Substitutions in a minibinder against an SCP2 domain

The starting design is a helical minibinder of 78 residues that lays its first two helices against an SCP2 domain-containing protein from Bacillariaceae. Every structure and binding outcome here is a computer prediction rather than a measurement.

Target sequence: MGPSAEDIVTAMHRAIKETPSLRSRFNAVVEFCLFDGSDVTKGKIDISKNKKGTSGKADLIASCDLSLFHKLLNKKITPQQAFMQGKLKIKGNMGLAMKLTLVLNATRKALQNENKVQRSKL

Starting design: SVQERARRLQYQLAEVIEEIREYAGIMTPSEREELNDLIRRLFDVLENFDDYDEEQVEELEELLEAFRRLRDRVRRRA

Computed backbone of the complex, before any changes:
Amino acid sequence: MGPSAEDIVTAMHRAIKETPSLRSRFNAVVEFCLFDGSDVTKGKIDISKNKKGTSGKADLIASCDLSLFHKLLNKKITPQQAFMQGKLKIKGNMGLAMKLTLVLNATRKALQNENKVQRSKL
Amino acid sequence: SVQERARRLQYQLAEVIEEIREYAGIMTPSEREELNDLIRRLFDVLENFDDYDEEQVEELEELLEAFRRLRDRVRRRA
């Protein structure tokens, strides 16, 4: 069992702070819709250079099962492969889908850092 | 602008791909391979994500038309 959908969305917000280049390289507002059975967790995350906020429309909406997202985080499947298999649904800017690995890698690192920080402070 | 047209086309491309996938249950193997080939070509065009030029926009337009023709062929049997 990997991290919960809420843990992932929280880690995505931390990833922006912990990977300074993410805003300049991705430069967009993205929404992830993560399905765990009938439950859905939506995380809209502002990764734009201009810090546009999340009140507006996302540039890219990426939807998939939580189990698939764990495989993406663990590099067991690429976003391109997941899309080709129909397991990752994309709405919006298709070019940004090619950059999703940037967000995934930063999120994975943020999850790893959270574990280390939590242990050291306890 | 060229960048605004490219962005609009990318939204339209995402939409038409999902429309076709709604008919996956009735698609022939040949039609499924055509869809996959078009998606691979799309990714090749999108490999550069800094700035788009007129040639790339023309390629996106050609792809959008090809996806729409595939959608229409599959839809006629629905």

Residues belong to the binder unless marked as the target's. On helix 1, Q10 hydrogen-bonds to the backbone of target G95, while Y11 bonds to the backbone of target D59 and lies over target G92 and N93. A14, I17 and E18 meet target M94, F83 and K89, respectively, and R21 bonds to the backbone of target F83 and M84. On helix 2, N36, I39, R40 and F43 gather around target M84, and L46 rests against target M94 and G95.

1. What happens with R21→F and R40→M together? Result: Computed binding goes down. R21 touched target F83 and hydrogen-bonded to the target backbone, whereas F21, whose ring cannot form those bonds, leans on target G86. M40 keeps the arginine's contact with target M84. The lost bonds may matter, but this variant does not separate the two substitutions.

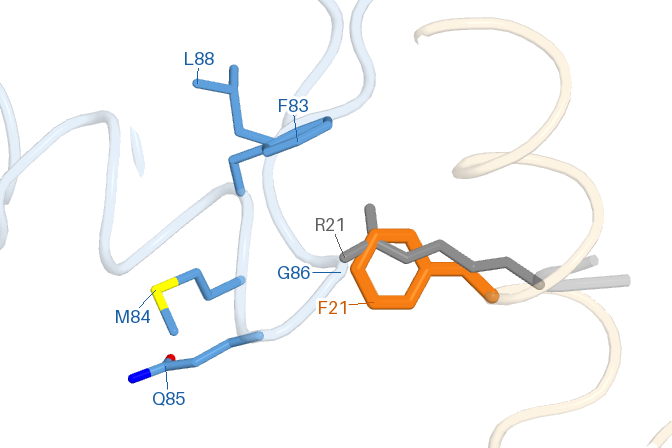
R21→F near target F83, M84 and G86, with the old side chain in gray, the new one in orange and target residues in blue. Here and below, any dashes link polar atoms that lie close in one sampled model; only those that persist from model to model count as bonds in the text.

2. How does the combination Y11→F, R21→F and R40→A fare? Result: It ranks far worse than the starting design and cannot be placed reliably on the target. It removes the groups that bonded to the backbone of target D59, F83 and M84, and shortens a side chain beside target M84. These losses may add up.

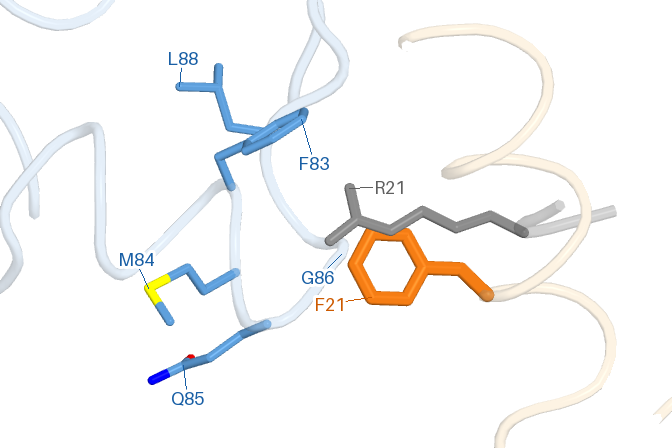
R21→F beside target F83, M84, Q85 and G86.

3. What does I17→F do alone? Result: It is predicted to diminish binding sharply. I17 sat against target F83, and with phenylalanine no dependable binding arrangement emerges. Both side chains are hydrophobic, so the ring may simply be the wrong size or shape for this space.

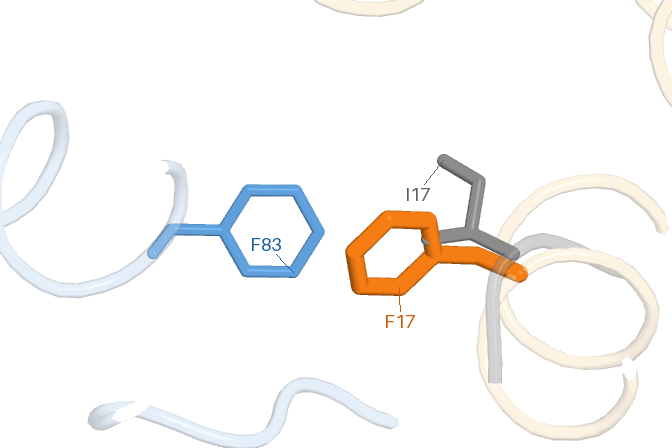
I17→F beside target F83, with the variant laid onto the earlier design's pose.

4. How does adding a hydroxyl through F43→Y affect the design? Result: The variant ranks worse, and its placement is uncertain. F43 reached from helix 2 to target Q80, F83, M84 and M98. That largely nonpolar patch probably offers little to compensate for burying a hydroxyl.

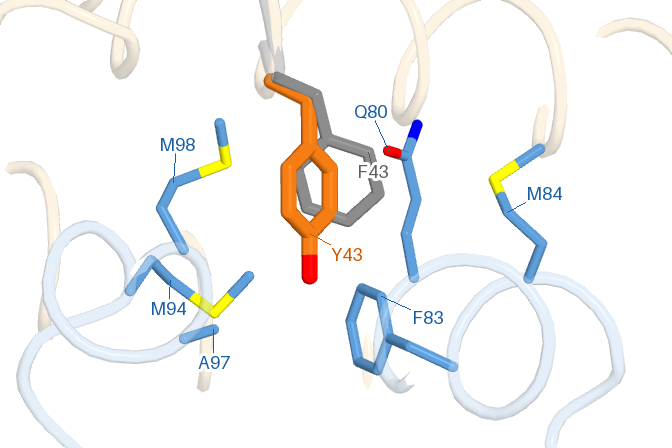
F43→Y among target Q80, F83, M84 and M98.

5. How does adding a hydroxyl through A14→S affect the design? Result: Computed binding goes up, and this becomes the running best. Serine keeps alanine's contact with target M94, adds target K91 and hydrogen-bonds to the backbone of target G92. These gains seem to outweigh Y11 losing target D59 and N93, and F43 losing target M84.

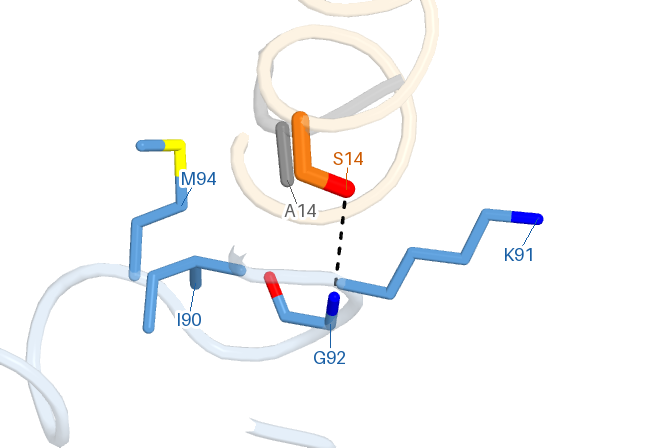
A14→S beside target K91, G92 and M94.

6. What follows from L46→N, at the end of helix 2? Result: It is predicted to boost binding and is carried forward. Leucine touched target M94 and G95, while asparagine touches only the glycine. Meanwhile, Y11 and F43 recover the contacts they had just lost, so the compact polar side chain may let both helices settle more comfortably.

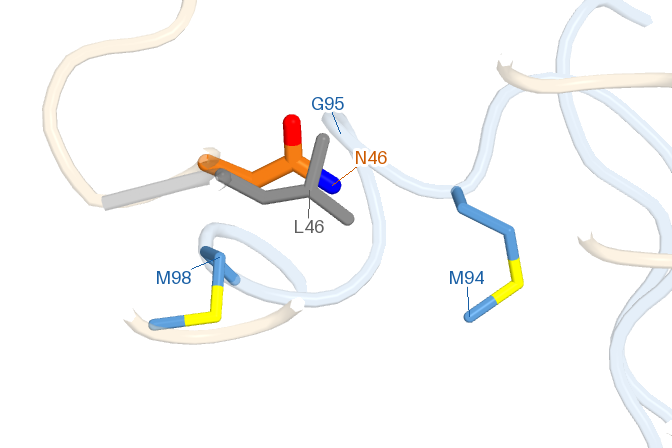
L46→N near target M94, G95 and M98.

7. With S14 and N46 in place, what does R21→F do by itself? Result: Computed binding falls steeply. The arginine's hydrogen bonds to the backbone of target F83 and M84 are no longer possible, and the binder finds no reliable position. In this sequence, those bonds appear to be an important anchor.

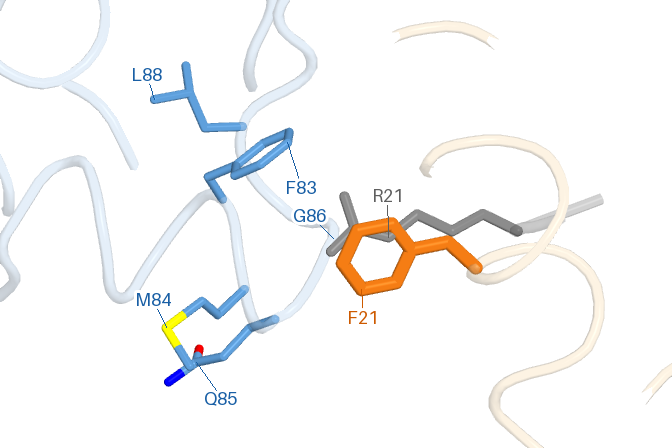
R21→F with target F83, M84, G86 and L88.

8. What is the effect of N46→E? Result: The variant ranks far below the running best. Asparagine rested on target G95, but glutamate makes no lasting contact, and Q10 loses its bond to that glycine's backbone. A longer, charged side chain seems to unsettle this end of the interface.

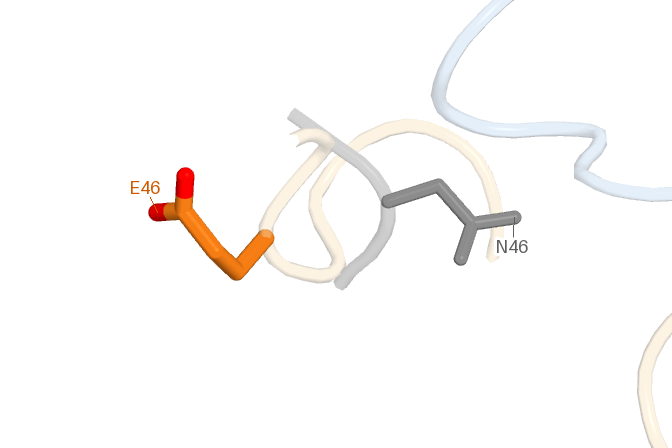
N46→E, with the old binder laid onto the new pose and no target residue close enough to draw.

9. How do Y11→R, R40→E and F49→E perform together? Result: They are predicted to diminish binding. R11 replaces tyrosine's backbone bond to target D59 with a salt bridge, keeping target G92 but losing target N93. E40 still touches target M84. In the loop after helix 2, F49 covered target G95, L96 and K99, whereas E49 finds no consistent partner. The new salt bridge evidently does not offset the combined cost.

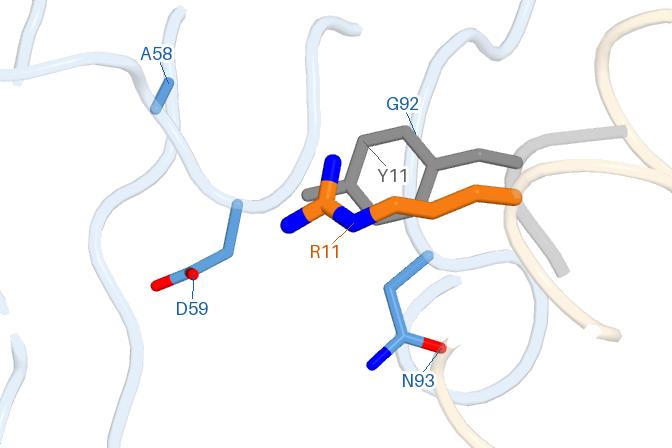
Y11→R near target D59, G92 and N93.

10. What comes of S14→L, L42→V and N46→Q? Result: Computed binding drops a long way. L14 touches more of the target, adding its F83 and I90, but gives up serine's hydrogen bond to target G92. V42 meets target M94 more fully than leucine did, while Q46 only grazes the area around target G95. The extra nonpolar contact may be a poor exchange for the fit of S14 and N46.

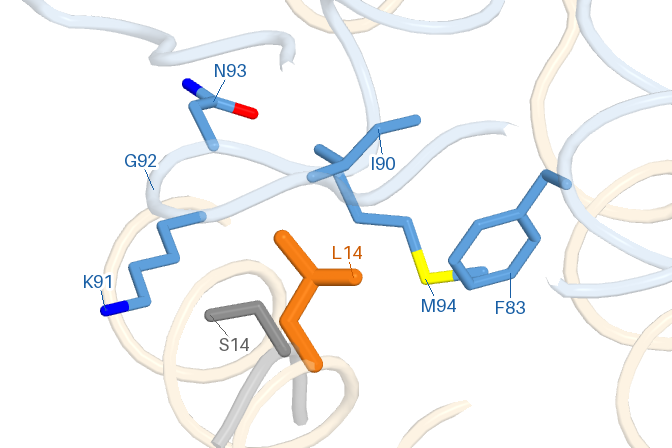
S14→L among target F83, I90, K91, G92 and M94.

11. What do the loop substitutions E47→D and F49→E do? Result: The pair ranks better, and both are kept. D47 settles against target M98, which glutamate only brushed. E49 leaves the phenylalanine's contacts behind and this time forms a salt bridge with target R25, although D50 loses its own with target K99. The new charge pair is a plausible contributor, but its effect cannot be separated from that of D47.

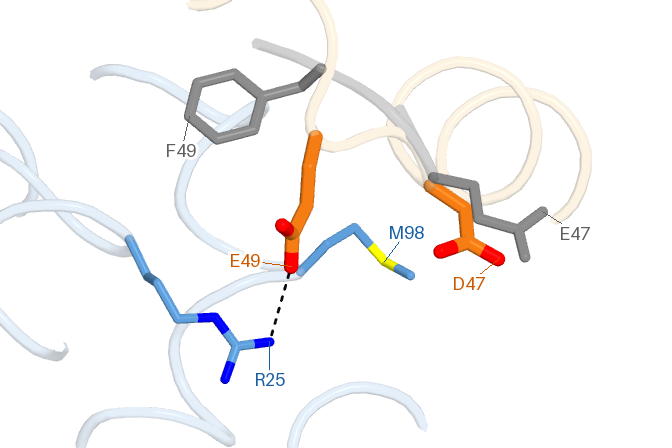
F49→E and E47→D with target R25 and M98, the old binder laid onto the new pose.

12. How does the design respond to Y23→H and N36→D? Result: Computed binding is essentially unchanged, and neither is kept. Position 23 has no persistent target contact with either side chain. D36 touches target M84 as the similarly shaped asparagine did, suggesting that a charge is tolerated there.

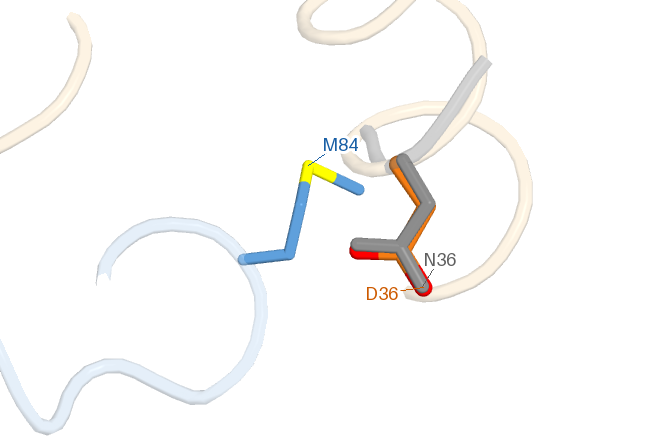
N36→D beside target M84.

13. What happens with Q10→S? Result: A large loss of binding is predicted, with no trustworthy placement of the binder. Glutamine lay along target N93, M94 and G95 and hydrogen-bonded to the glycine's backbone. Serine is also polar, but probably too short to span that distance.

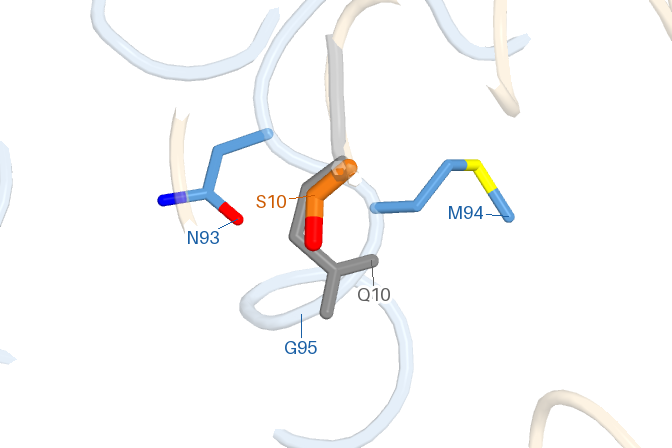
Q10→S near target N93, M94 and G95, with the variant laid onto the earlier design's pose.

14. How do E18→S, R21→F and D44→R fare as a set? Result: Computed binding goes up, and all three enter the running best. F21 trades the arginine's backbone bonds for ring contacts with target F83, M84 and G86. S18 drops glutamate's contact with target K89 and skims target K91, while position 44 stays off the interface. Because R21→F alone ranked far worse in an earlier design, its effect seems to depend on context. A smaller neighbor at 18 might give the ring room, but no variant isolates this.

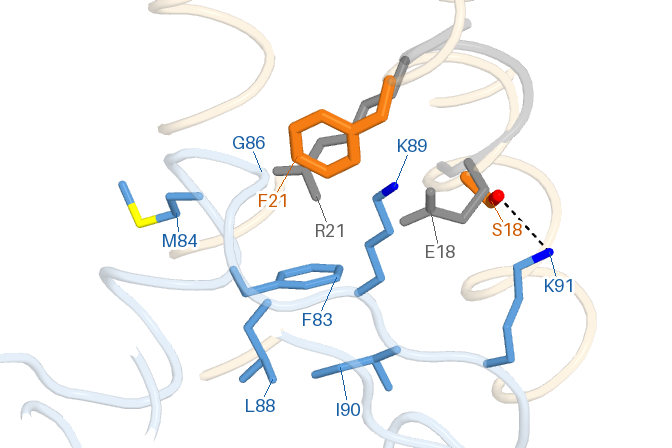
R21→F and E18→S with target F83, M84, G86, K89 and K91.

15. What is the outcome of Q10→T with S14→D? Result: The variant ranks far worse, and how it would sit is unclear. Both original residues hydrogen-bonded to the target backbone, at its G95 and G92. Threonine may lack the reach, and charged aspartate cannot donate a hydrogen bond as serine can. Either or both could be responsible.

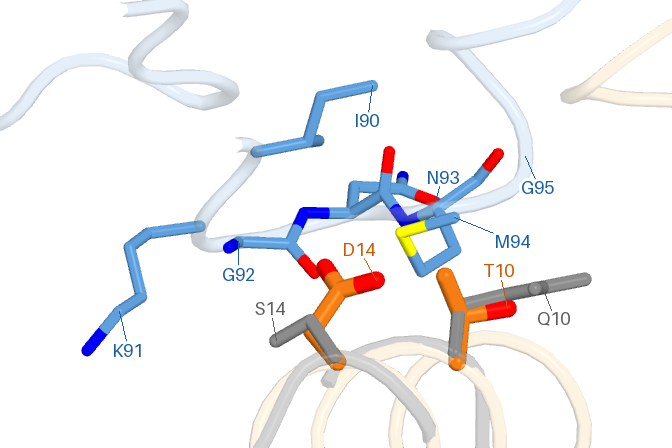
S14→D and Q10→T near target G92, M94 and G95, with the variant laid onto the earlier design's pose.

16. What does L42→F change? Result: It is predicted to diminish binding greatly. The ring presses against target M94, which leucine hardly reached, but the salt bridge between E49 and target R25 disappears. Added bulk here may shift the binder enough to pull its loop out of position.

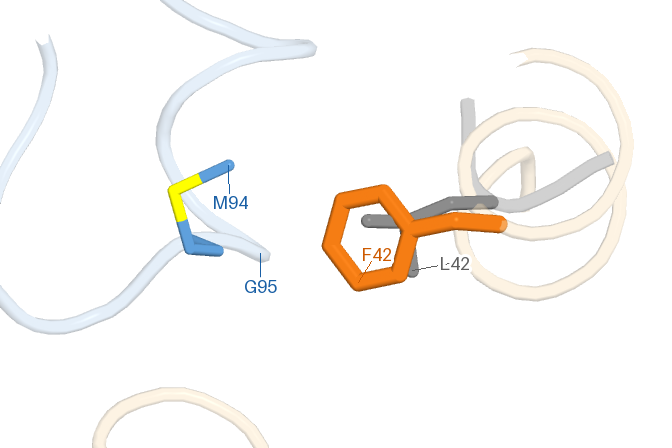
L42→F beside target M94 and G95.

17. How does N46→Q, which lengthens the side chain by one carbon, compare? Result: Computed binding goes down sharply. The contact moves from target G95 to target M94, Q10 no longer nestles against target G95, and E49 loses its salt bridge. Since the amide group is unchanged, length is the likely problem.

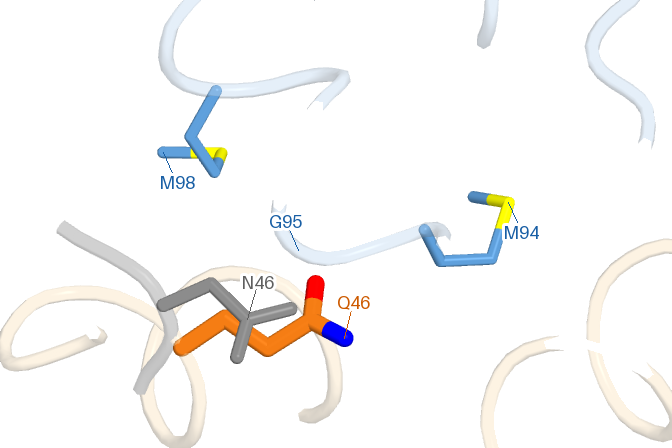
N46→Q near target M94, G95 and M98.

18. What about L42→M together with N46→R? Result: This pair ranks much worse. M42 makes fuller contact with target M94, but R46 gives up target G95 without finding another partner. S14 sits less closely against target G92, and E49 again parts from target R25. This fits a preference for a short residue at 46, though M42 may share the blame.

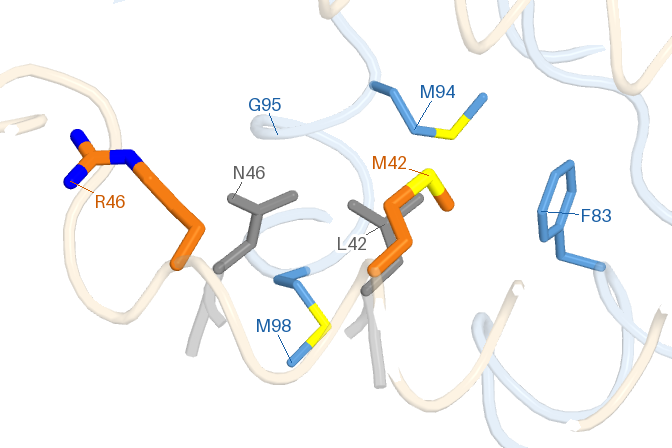
N46→R and L42→M with target F83, M94, G95 and M98.

19. What effect do L35→Y and E55→A have? Result: Predicted binding falls heavily. Neither original residue had a stable target contact, and A55, on helix 3, still has none. Y35 just reaches target F83 and M84, while F21 loses target F83. Tyrosine may crowd that ring, but the contacts alone do not explain so large a drop.

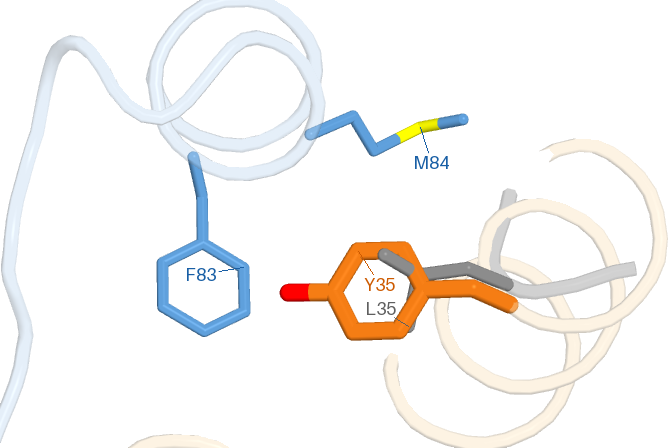
L35→Y near target F83 and M84.

The best design overall is variant 14, which ranks far better than the start and has a confidently predicted interface. It carries A14→S, E18→S, R21→F, D44→R, L46→N, E47→D and F49→E.

Final design: SVQERARRLQYQLSEVISEIFEYAGIMTPSEREELNDLIRRLFRVNDNEDDYDEEQVEELEELLEAFRRLRDRVRRRA

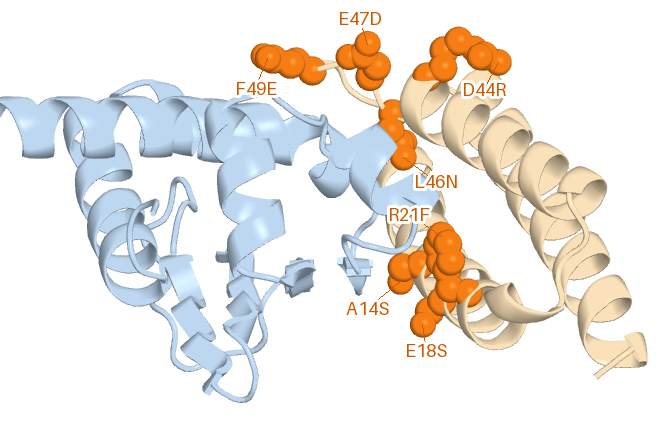
The whole final complex, with the target in pale blue, the binder in pale orange and side chains that differ from the start as orange spheres.

The predictions favor a binder that meets the target's G92 to G95 stretch with polar side chains of well-matched length. That means a long glutamine at 10 and a small serine at 14, each hydrogen-bonded to the backbone, with Y11 alongside and a short, neutral asparagine at 46. Around target F83 and M84, they favor the hydrophobic surface formed by I17, I39 and F43. Position 21 can serve this patch as a hydrogen-bonding arginine or as a phenylalanine, though the ring is favored only in the design that also has S18 and R44. In the loop, the preferred arrangement has D47 and an E49 that pairs with target R25.

The substitutions to avoid, by these predictions, are a shorter residue at 10, a longer one at 46, phenylalanine at 17 or 42, and a hydroxyl on the ring at 43. Leucine and aspartate at 14 are also suspect, though each appears only in combination. Several variants gain nonpolar contacts and still rank far worse, so added bulk seems a poor bargain whenever it disturbs the backbone bonds of Q10 and S14 or the loop's salt bridge.